Student: The target is the flagellar protein FliT: MNVDHHLARELAHIRVMIAQLEHLVREDDARWTSLVTTPDYWRARINEILATGLPPALEPPIRALLARLDTIRASRS

The starting design is an antibody Fv: VH: EVKLEESGGGLVQPGGSMKLSCVASGFTFSTHFINWVRQSPEKGLEWVAEIQFKALNYGTHYAESVKGRFTISRDDSKSSVYLQMNNLRPEDTGIYYCTRDYQLALDYWGQGTLVTVSA VL: DIVLTQSPASLAVSLGQRATISCRASESITKFGISLLNWFQQKPGQPPKLLIYSNSFLASGVPARFSGSGSGTDFSLNIHPMEEDDIAMYFCQQHFVKPLTFGGGTKLEIK

The two are predicted to dock like this:
Amino acid sequence: MNVDHHLARELAHIRVMIAQLEHLVREDDARWTSLVTTPDYWRARINEILATGLPPALEPPIRALLARLDTIRASRS
Amino acid sequence: EVKLEESGGGLVQPGGSMKLSCVASGFTFSTHFINWVRQSPEKGLEWVAEIQFKALNYGTHYAESVKGRFTISRDDSKSSVYLQMNNLRPEDTGIYYCTRDYQLALDYWGQGTLVTVSA
Amino acid sequence: DIVLTQSPASLAVSLGQRATISCRASESITKFGISLLNWFQQKPGQPPKLLIYSNSFLASGVPARFSGSGSGTDFSLNIHPMEEDDIAMYFCQQHFVKPLTFGGGTKLEIK
């Protein structure tokens, strides 16, 4: 079953996209209308992954991604 | 297994209307974006419309060539997305695909449904 | 709109050799080191199949002989080694801004 390799690739991509979003927010560039600029999209992705049940070892890294999204949202409000 | 199945295509005269349907299974439909993409020999692959999910207020976007004529909608309780097409033109002819947008990737496509707009 | 220009329109490659397909964007689709360019394979009578997304991420079930490279406006899909199963049309697509746009396609054949 390729679930573990698929999950790892998806998390790697999410991490990269969150890093891009942190950079965009830090640069105060609000002209970007792409989905990559909204924390709500990536939160939905992470919440769906959590809902499917994970190995316990993956839970702390995933919650760290949620915390990064919370920080991004708070800095823009 | 992720599946997308389009239906509702056929022959229609210019100025006519048609509604396409796409039924999804094998994934959590209510947290995914869905797009319609069409393909013709003359224009190739052409993005048509996108619908977002509830957490993003069901936002929609359209190609300029179809704005005002086409309406994308979804029914999460039926795992379905629709494309209402009005005032059809010959240049709307093509195979219409329903495709899932996941993490900025169009990762699963239906088999498509043929729409022919001809006098 | 971002125009994607693929080259060549047609390419013949011997089994086991490297196939390289180019995609040029009319403006940069790279921001902060991330290129939002996807690659698709399409065989006759079938829908497109995703191969690569965000330039460097391999889609599920796609063999590692497919790879993407490039940044800014210049991108390439590489297939090495070339196999018979790879005879198909190939398209690039940008996911950087709406409208999403596709390249015109490249036909890949065995020499």
């Amino acid at each position: 079953m390729n679930v573990d390799h698929h999950l790892a690739r998806e998390l790697a991509h999410i991490r990269v996209m969150i890093a891009q979003l942190e950079h965009l927010v830090r640069e105060d560039d609000a002209r970007w209308t792409s989905l990559v600029t909204t924390p709500d999209y990536w939160r939905a992705r992470i919440n769906e992954i959590l809902a499917t049940g994970l190995p316990p070892a993956l839970e702390p890294p995933i919650r760290a991604l949620l915390a990064r999204l919370d920080t991004i949202r708070a800095s823009r409000s | 297994e992720v599946k997308l199945e389009e239906s509702g295509g056929g022959l229609v005269q210019p100025g006519g209307s048609m509604k396409l349907s796409c039924v999804a299974s094998g994934f959590t439909f209510s947290t995914h974006f869905i797009n319609w993409v069409r393909q013709s020999p003359e224009k190739g692959l052409e993005w048509v419309a996108e619908i977002q999910f509830k957490a993003l207020n069901y936002g929609t976007h359209y190609a300029e060539s179809v704005k005002g004529r086409f309406t994308i909608s979804r029914d999460d309780s039926k795992s379905s997305v629709y494309l209402q097409m009005n005032n059809l033109r010959p240049e709307d002819t093509g195979i219409y695909y329903c495709t899932r947008d996941y993490q900025l990737a169009l990762d699963y496509w239906g088999q498509g449904t043929l729409v022919t707009v001809s006098a | 709109d971002i125009v994607l220009t693929q080259s060549p329109a047609s390419l013949a490659v011997s089994l086991g050799q490297r196939a390289t397909i180019s995609c040029r964007a009319s403006e940069s689709i790279t921001k902060f080191g991330i290129s939002l360019l996807n690659w698709f394979q399409q065989k006759p009578g079938q829908p497109p199949k995703l191969l690569i997304y965000s330039n460097s991420f391999l889609a599920s079930g796609v063999p590692a002989r497919f790879s993407g490279s490039g940044s800014g406006t210049d991108f390439s899909l590489n297939i090495h080694p070339m196999e018979e199963d790879d005879i198909a049309m190939y398209f690039c697509q940008q996911h950087f801004v709406k409208p999403l746009t596709f390249g015109g396609g490249t036909k890949l054949e065995i020499k």

How does it sit?

Tutor: It lies across FliT's helices. Numbering each chain sequentially, heavy-chain Tyr102 and Gln103 reach target Glu10, His13, Trp42 and Arg45, while heavy-chain Phe33, Phe53 and Leu56 gather around target Tyr41. The light chain follows the target from Arg9 to Asp29. All structures and binding effects here are computed, not measured, and reflect how a structure prediction model judges the interface.

Student: Light-chain Lys31 pairs with target Asp29, and light-chain Phe32 lies against target Gln20, His23, Leu24 and Glu27. What does K31R/F32R do?

Tutor: It is expected to help, and becomes the working design. Both arginines form salt bridges with target Glu27, while light-chain Arg31 keeps target Asp29 and adds Trp32. Positive charge probably suits this acidic patch, though neither substitution is isolated.

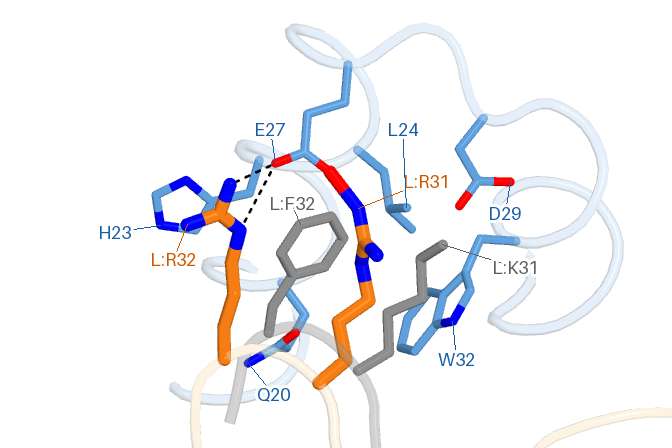
Light-chain K31R/F32R, with old side chains gray, new ones orange, and target residues including Glu27, Asp29 and Trp32 blue. These views use one predicted model apiece and draw its polar contacts as dashes; the description keeps to bonds found in a majority of the models.

Student: Heavy-chain Asp101 hydrogen-bonds to target Tyr41, and light-chain Phe96 rests on target Trp32. What about heavy-chain D101N with light-chain F96L?

Tutor: Predicted binding is reduced, so the variant is dropped. Both contacts survive, leaving the decline unexplained.

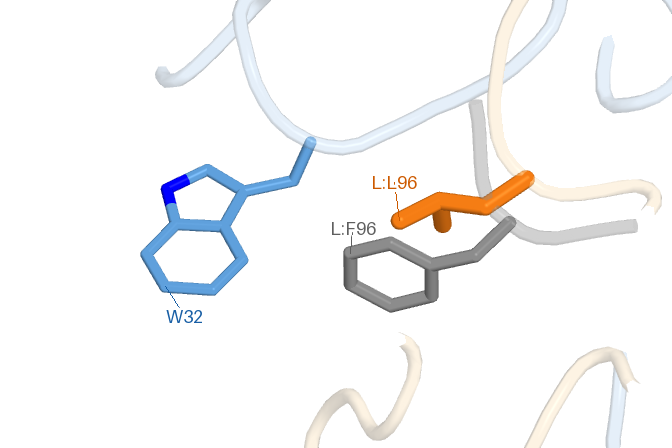
Light-chain F96L beside target Trp32.

Student: Heavy-chain Tyr102 hydrogen-bonds to target Glu10 and packs against it and Arg45. How does Y102D fare?

Tutor: It is expected to hurt badly, and no reliable pose emerges. Aspartate removes the ring and would put negative charge near target Glu10; either could matter.

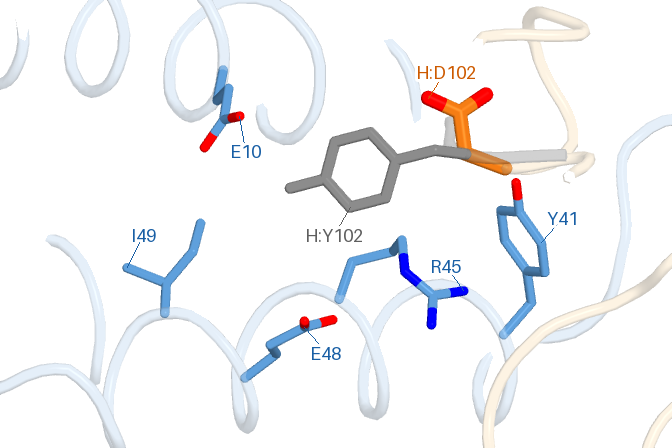
Heavy-chain Y102D overlaid on the working design's pose, near target Glu10 and Arg45.

Student: Heavy-chain Thr31 has a backbone hydrogen bond with target Arg45. Light-chain Ile34 touches target Val16 and Gln20, and light-chain Lys98 touches target Leu35. What of heavy-chain T31S with light-chain I34S/K98M?

Tutor: Predicted binding is greatly reduced, and the antibody's placement becomes uncertain. Serine may give up nonpolar packing on target Val16, but the three effects cannot be separated.

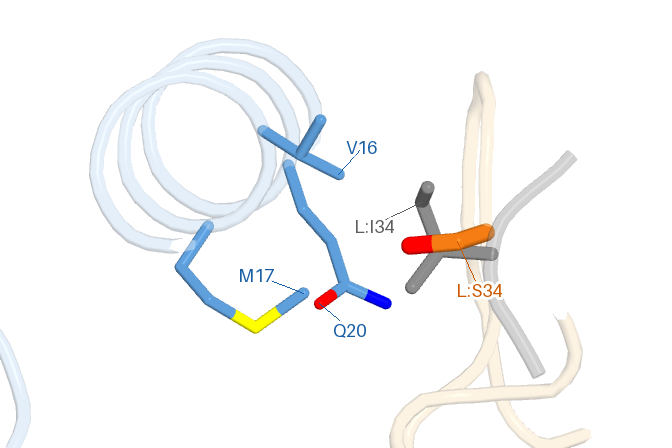
Light-chain I34S near target Val16, Met17 and Gln20.

Student: Heavy-chain Leu56 touches target Thr38 in the working design. And L56I?

Tutor: Predicted binding is essentially unchanged, so leucine stays. Isoleucine touches target Thr38 and Tyr41, suggesting that either shape fits.

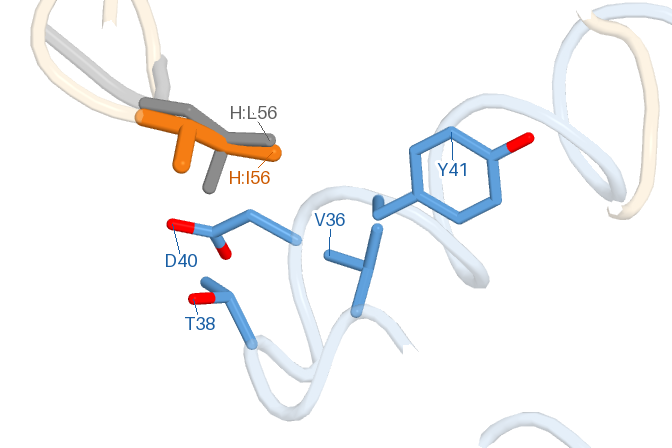
Heavy-chain L56I near target Thr38 and Tyr41.

Student: Heavy-chain Thr31 meets target Arg45, light-chain Arg32 pairs with target Glu27, and light-chain Tyr53, in the framework, rests on target His13. What happens with heavy-chain T31D and light-chain R32L/Y53N?

Tutor: The combination is expected to hurt severely, with no dependable pose. Losing a salt bridge and an aromatic contact together is a plausible cause.

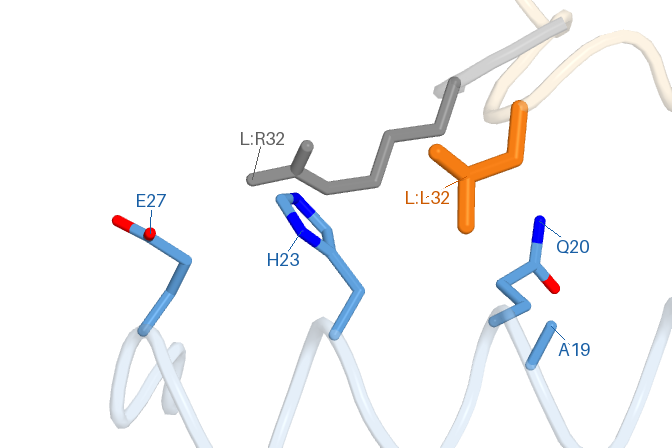
Light-chain R32L near target Gln20, His23 and Glu27.

Student: Heavy-chain Tyr102 lies against target Glu10 and Arg45, and light-chain Ile34 against target Val16 and Gln20. How about heavy-chain Y102L with light-chain I34D?

Tutor: Predicted binding falls sharply, and the complex cannot be placed with confidence. Leucine lacks tyrosine's ring and hydroxyl, while aspartate would bring charge to a nonpolar contact. Both may contribute.

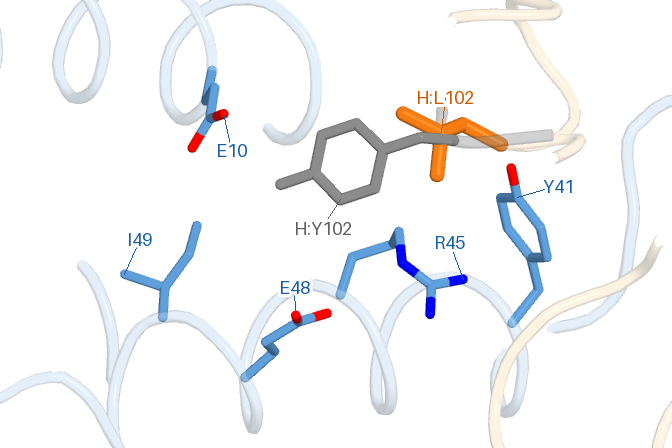
Heavy-chain Y102L overlaid on the working design's pose, beside target Glu10 and Arg45.

Student: Heavy-chain Phe53 covers target Tyr41 and Ala44. Light-chain Ser54 hydrogen-bonds to target His13, and light-chain Ser60 touches target His6. What follows from heavy-chain F53L with light-chain S54L/S60T?

Tutor: A large loss of binding is predicted, without a trustworthy pose. The missing ring or the missing hydrogen-bonding hydroxyl could be responsible, but no single substitution can be blamed.

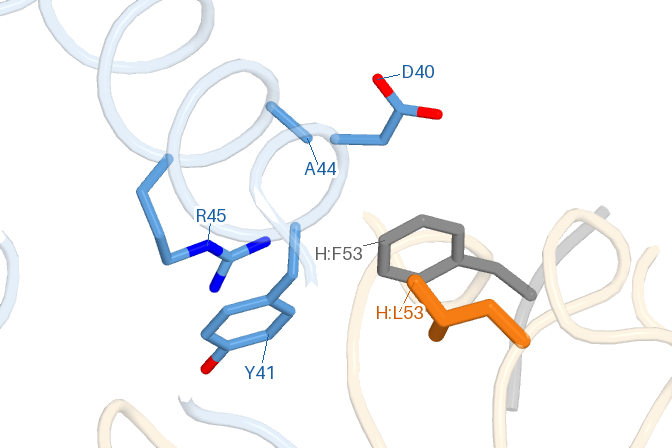
Heavy-chain F53L beside target Tyr41 and Ala44.

Student: Heavy-chain Thr31 meets target Arg45, heavy-chain Ala55 grazes target Asp40, and light-chain Phe96 contacts target Trp32. What about heavy-chain T31Y/A55N with light-chain F96I?

Tutor: Predicted binding is about level, and the working design stands. Heavy-chain Tyr31 keeps the backbone bond and adds packing on target Ala44, Asn47 and Glu48, while the other two positions keep their partners. Light-chain Arg31 loses its backbone bond with target Gln20, so gains and losses may cancel.

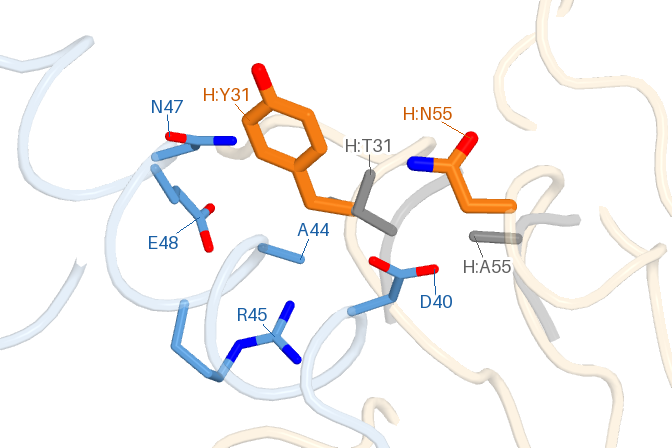
Heavy-chain T31Y/A55N near target Asp40, Ala44, Arg45 and Glu48.

Student: Heavy-chain Gln103 hydrogen-bonds to target His13 and nestles against Ile14, Trp42 and Arg45. Light-chain Arg32 pairs with target Glu27, and light-chain Ile34 touches target Val16. How does heavy-chain Q103E with light-chain R32S/I34F do?

Tutor: It is expected to hurt greatly, leaving no reliable structure to inspect. Possible causes are a charge in an enclosed site, a lost salt bridge and crowding by the new ring.

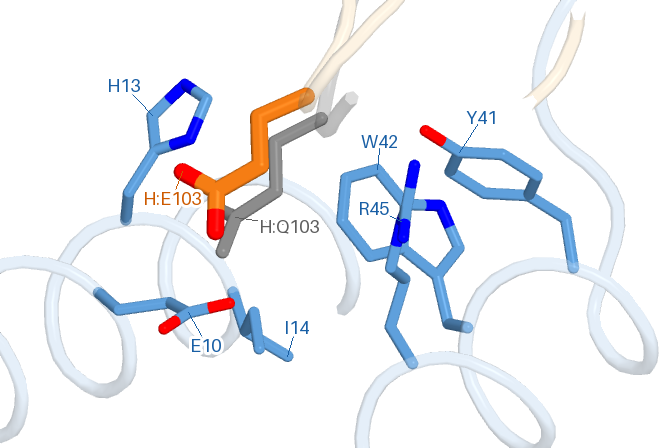
Heavy-chain Q103E among target His13, Ile14, Trp42 and Arg45.

Student: Light-chain Ser60 and Phe96 touch target His6 and Trp32, respectively. What does S60I/F96L do?

Tutor: Predicted binding is reduced. Both contacts persist, but the pose shifts. Both variants containing light-chain F96L have declined, which casts suspicion on it, although it never appears alone and the variant with isoleucine there held level.

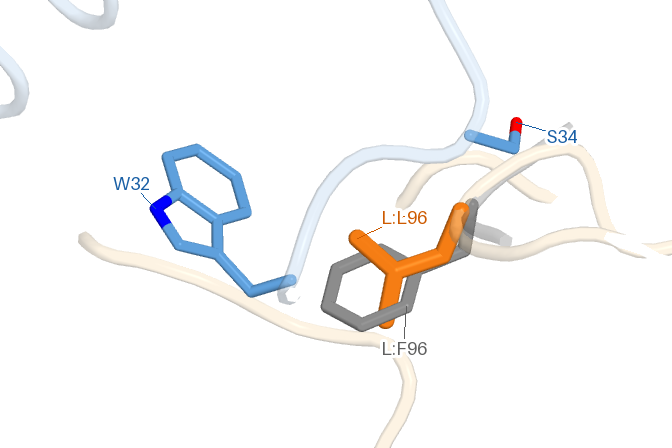
Light-chain F96L near target Trp32 and Ser34.

Student: Heavy-chain Phe53 sits on target Tyr41 and Ala44. What about F53Y alone?

Tutor: That is expected to hurt. Tyrosine keeps target Tyr41 but loses Ala44, perhaps because accommodating the hydroxyl moves the ring off that small nonpolar surface.

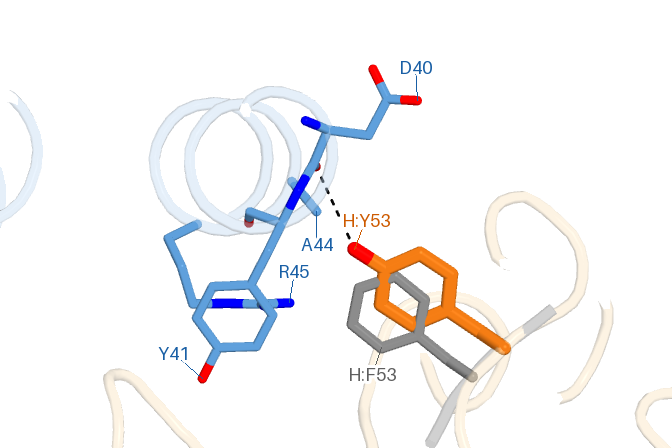
Heavy-chain F53Y beside target Tyr41 and Ala44.

Student: Light-chain Phe57 lies over target Ala12 and His13. How does F57T fare?

Tutor: Predicted binding drops steeply, with no convincing pose. Threonine is probably too small to cover the helix surface as the ring does.

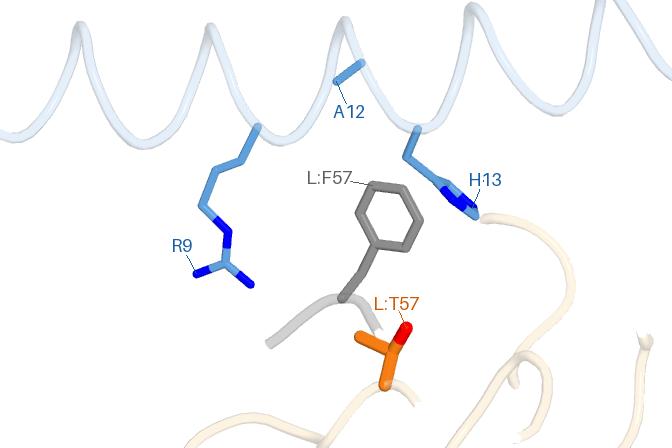
Light-chain F57T near target Arg9, Ala12 and His13.

Student: And light-chain F57D, replacing the same ring?

Tutor: It is expected to hurt too, though less. Aspartate makes no stable target contact, and packing is lost between heavy-chain Leu104 and target Trp42, and between light-chain Leu36 and target Met17. Both variants suggest the ring matters, but the contacts do not explain why aspartate costs less.

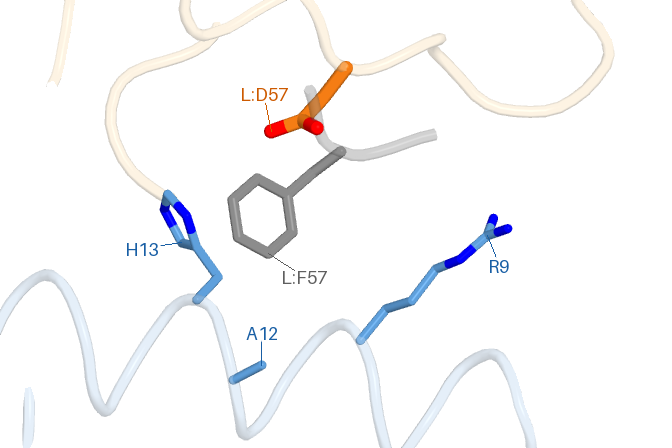
Light-chain F57D near target Arg9, Ala12 and His13.

Student: Light-chain His95, in CDR-L3, has no consistent contact with the target. What does H95Y do?

Tutor: Predicted binding is improved, and the substitution joins the working design. Tyrosine reaches target Val36, and heavy-chain Asp101 gains packing on target Tyr41, although light-chain Lys98 leaves target Leu35. The larger ring likely fills unused space beside a nonpolar patch.

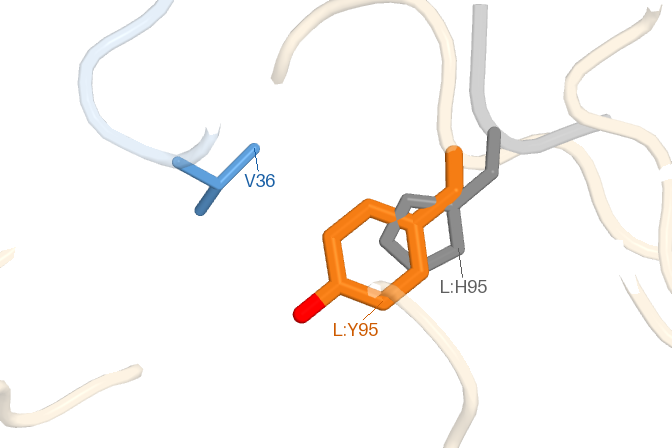
Light-chain H95Y beside target Val36.

Student: Heavy-chain Phe33 touches target Tyr41, heavy-chain Ile34 has no regular target partner, and light-chain Ser60 touches target His6. What about heavy-chain F33N/I34M with light-chain S60A?

Tutor: Together they are expected to help, and all three carry forward. The asparagine only brushes target Tyr41, the methionine has no lasting target contact, and the alanine keeps target His6. Light-chain Lys98 regains target Leu35, while heavy-chain Gln103 loses packing on target His13. These contacts do not readily explain the gain.

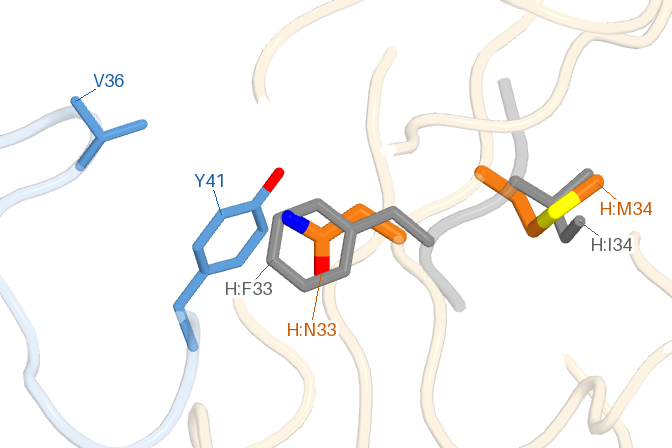
Heavy-chain F33N/I34M near target Val36 and Tyr41.

Student: Heavy-chain Leu56 now touches target Thr38 and Tyr41. What happens with L56G?

Tutor: Predicted binding is about the same, so leucine is retained. Glycine gives up those contacts, but neighboring heavy-chain Ala55 settles against target Asp40 and Tyr41, possibly compensating.

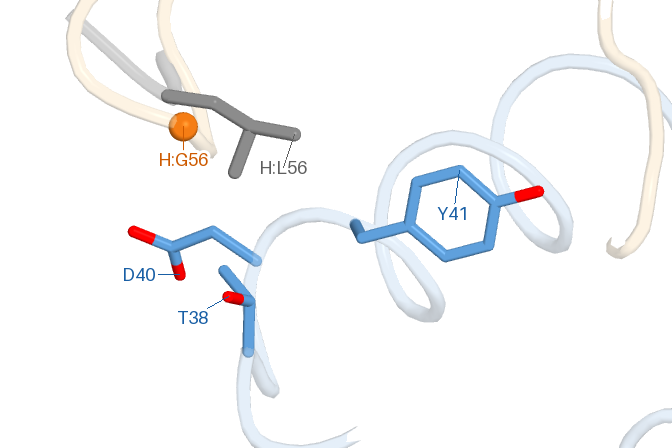
Heavy-chain L56G near target Thr38, Asp40 and Tyr41.

Student: Which design is best overall?

Tutor: The one combining heavy-chain F33N/I34M with light-chain K31R/F32R/S60A/H95Y. Its predicted binding is far better than the starting design's, and its interface is confidently modelled: VH: EVKLEESGGGLVQPGGSMKLSCVASGFTFSTHNMNWVRQSPEKGLEWVAEIQFKALNYGTHYAESVKGRFTISRDDSKSSVYLQMNNLRPEDTGIYYCTRDYQLALDYWGQGTLVTVSA VL: DIVLTQSPASLAVSLGQRATISCRASESITRRGISLLNWFQQKPGQPPKLLIYSNSFLAAGVPARFSGSGSGTDFSLNIHPMEEDDIAMYFCQQYFVKPLTFGGGTKLEIK

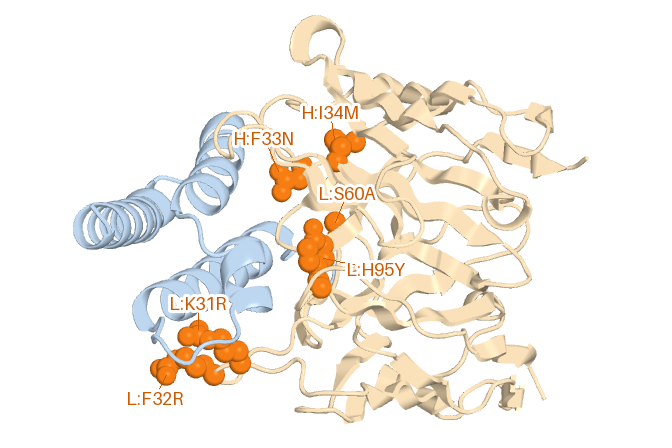
The final complex, with the target pale blue, the binder pale orange, and side chains that differ from the start as orange spheres.

Student: So what does FliT want from a binder?

Tutor: At the center, the predictions favor heavy-chain Tyr102, offering a ring and a hydrogen bond by target Glu10 and Arg45, and probably a neutral heavy-chain Gln103 bonding to target His13. They favor aromatic cover nearby: light-chain Phe57 on target Ala12 and His13, heavy-chain Phe53 on target Tyr41 and Ala44, and light-chain Tyr95, which ends up against target Leu35.

They also favor arginines at light-chain 31 and 32, by the target's acidic stretch. The exact partners vary: in the final design, the first pairs with target Asp28 and the second rests on target His23. Heavy-chain 56 is tolerant, and heavy-chain 33 need not be aromatic.

The predictions argue against aspartate at heavy-chain 102, small polar residues at light-chain 57, and an added hydroxyl at heavy-chain 53. Keeping light-chain Ile34, Tyr53 and Ser54 and avoiding leucine at light-chain 96 also looks prudent, though that evidence comes only from combined substitutions.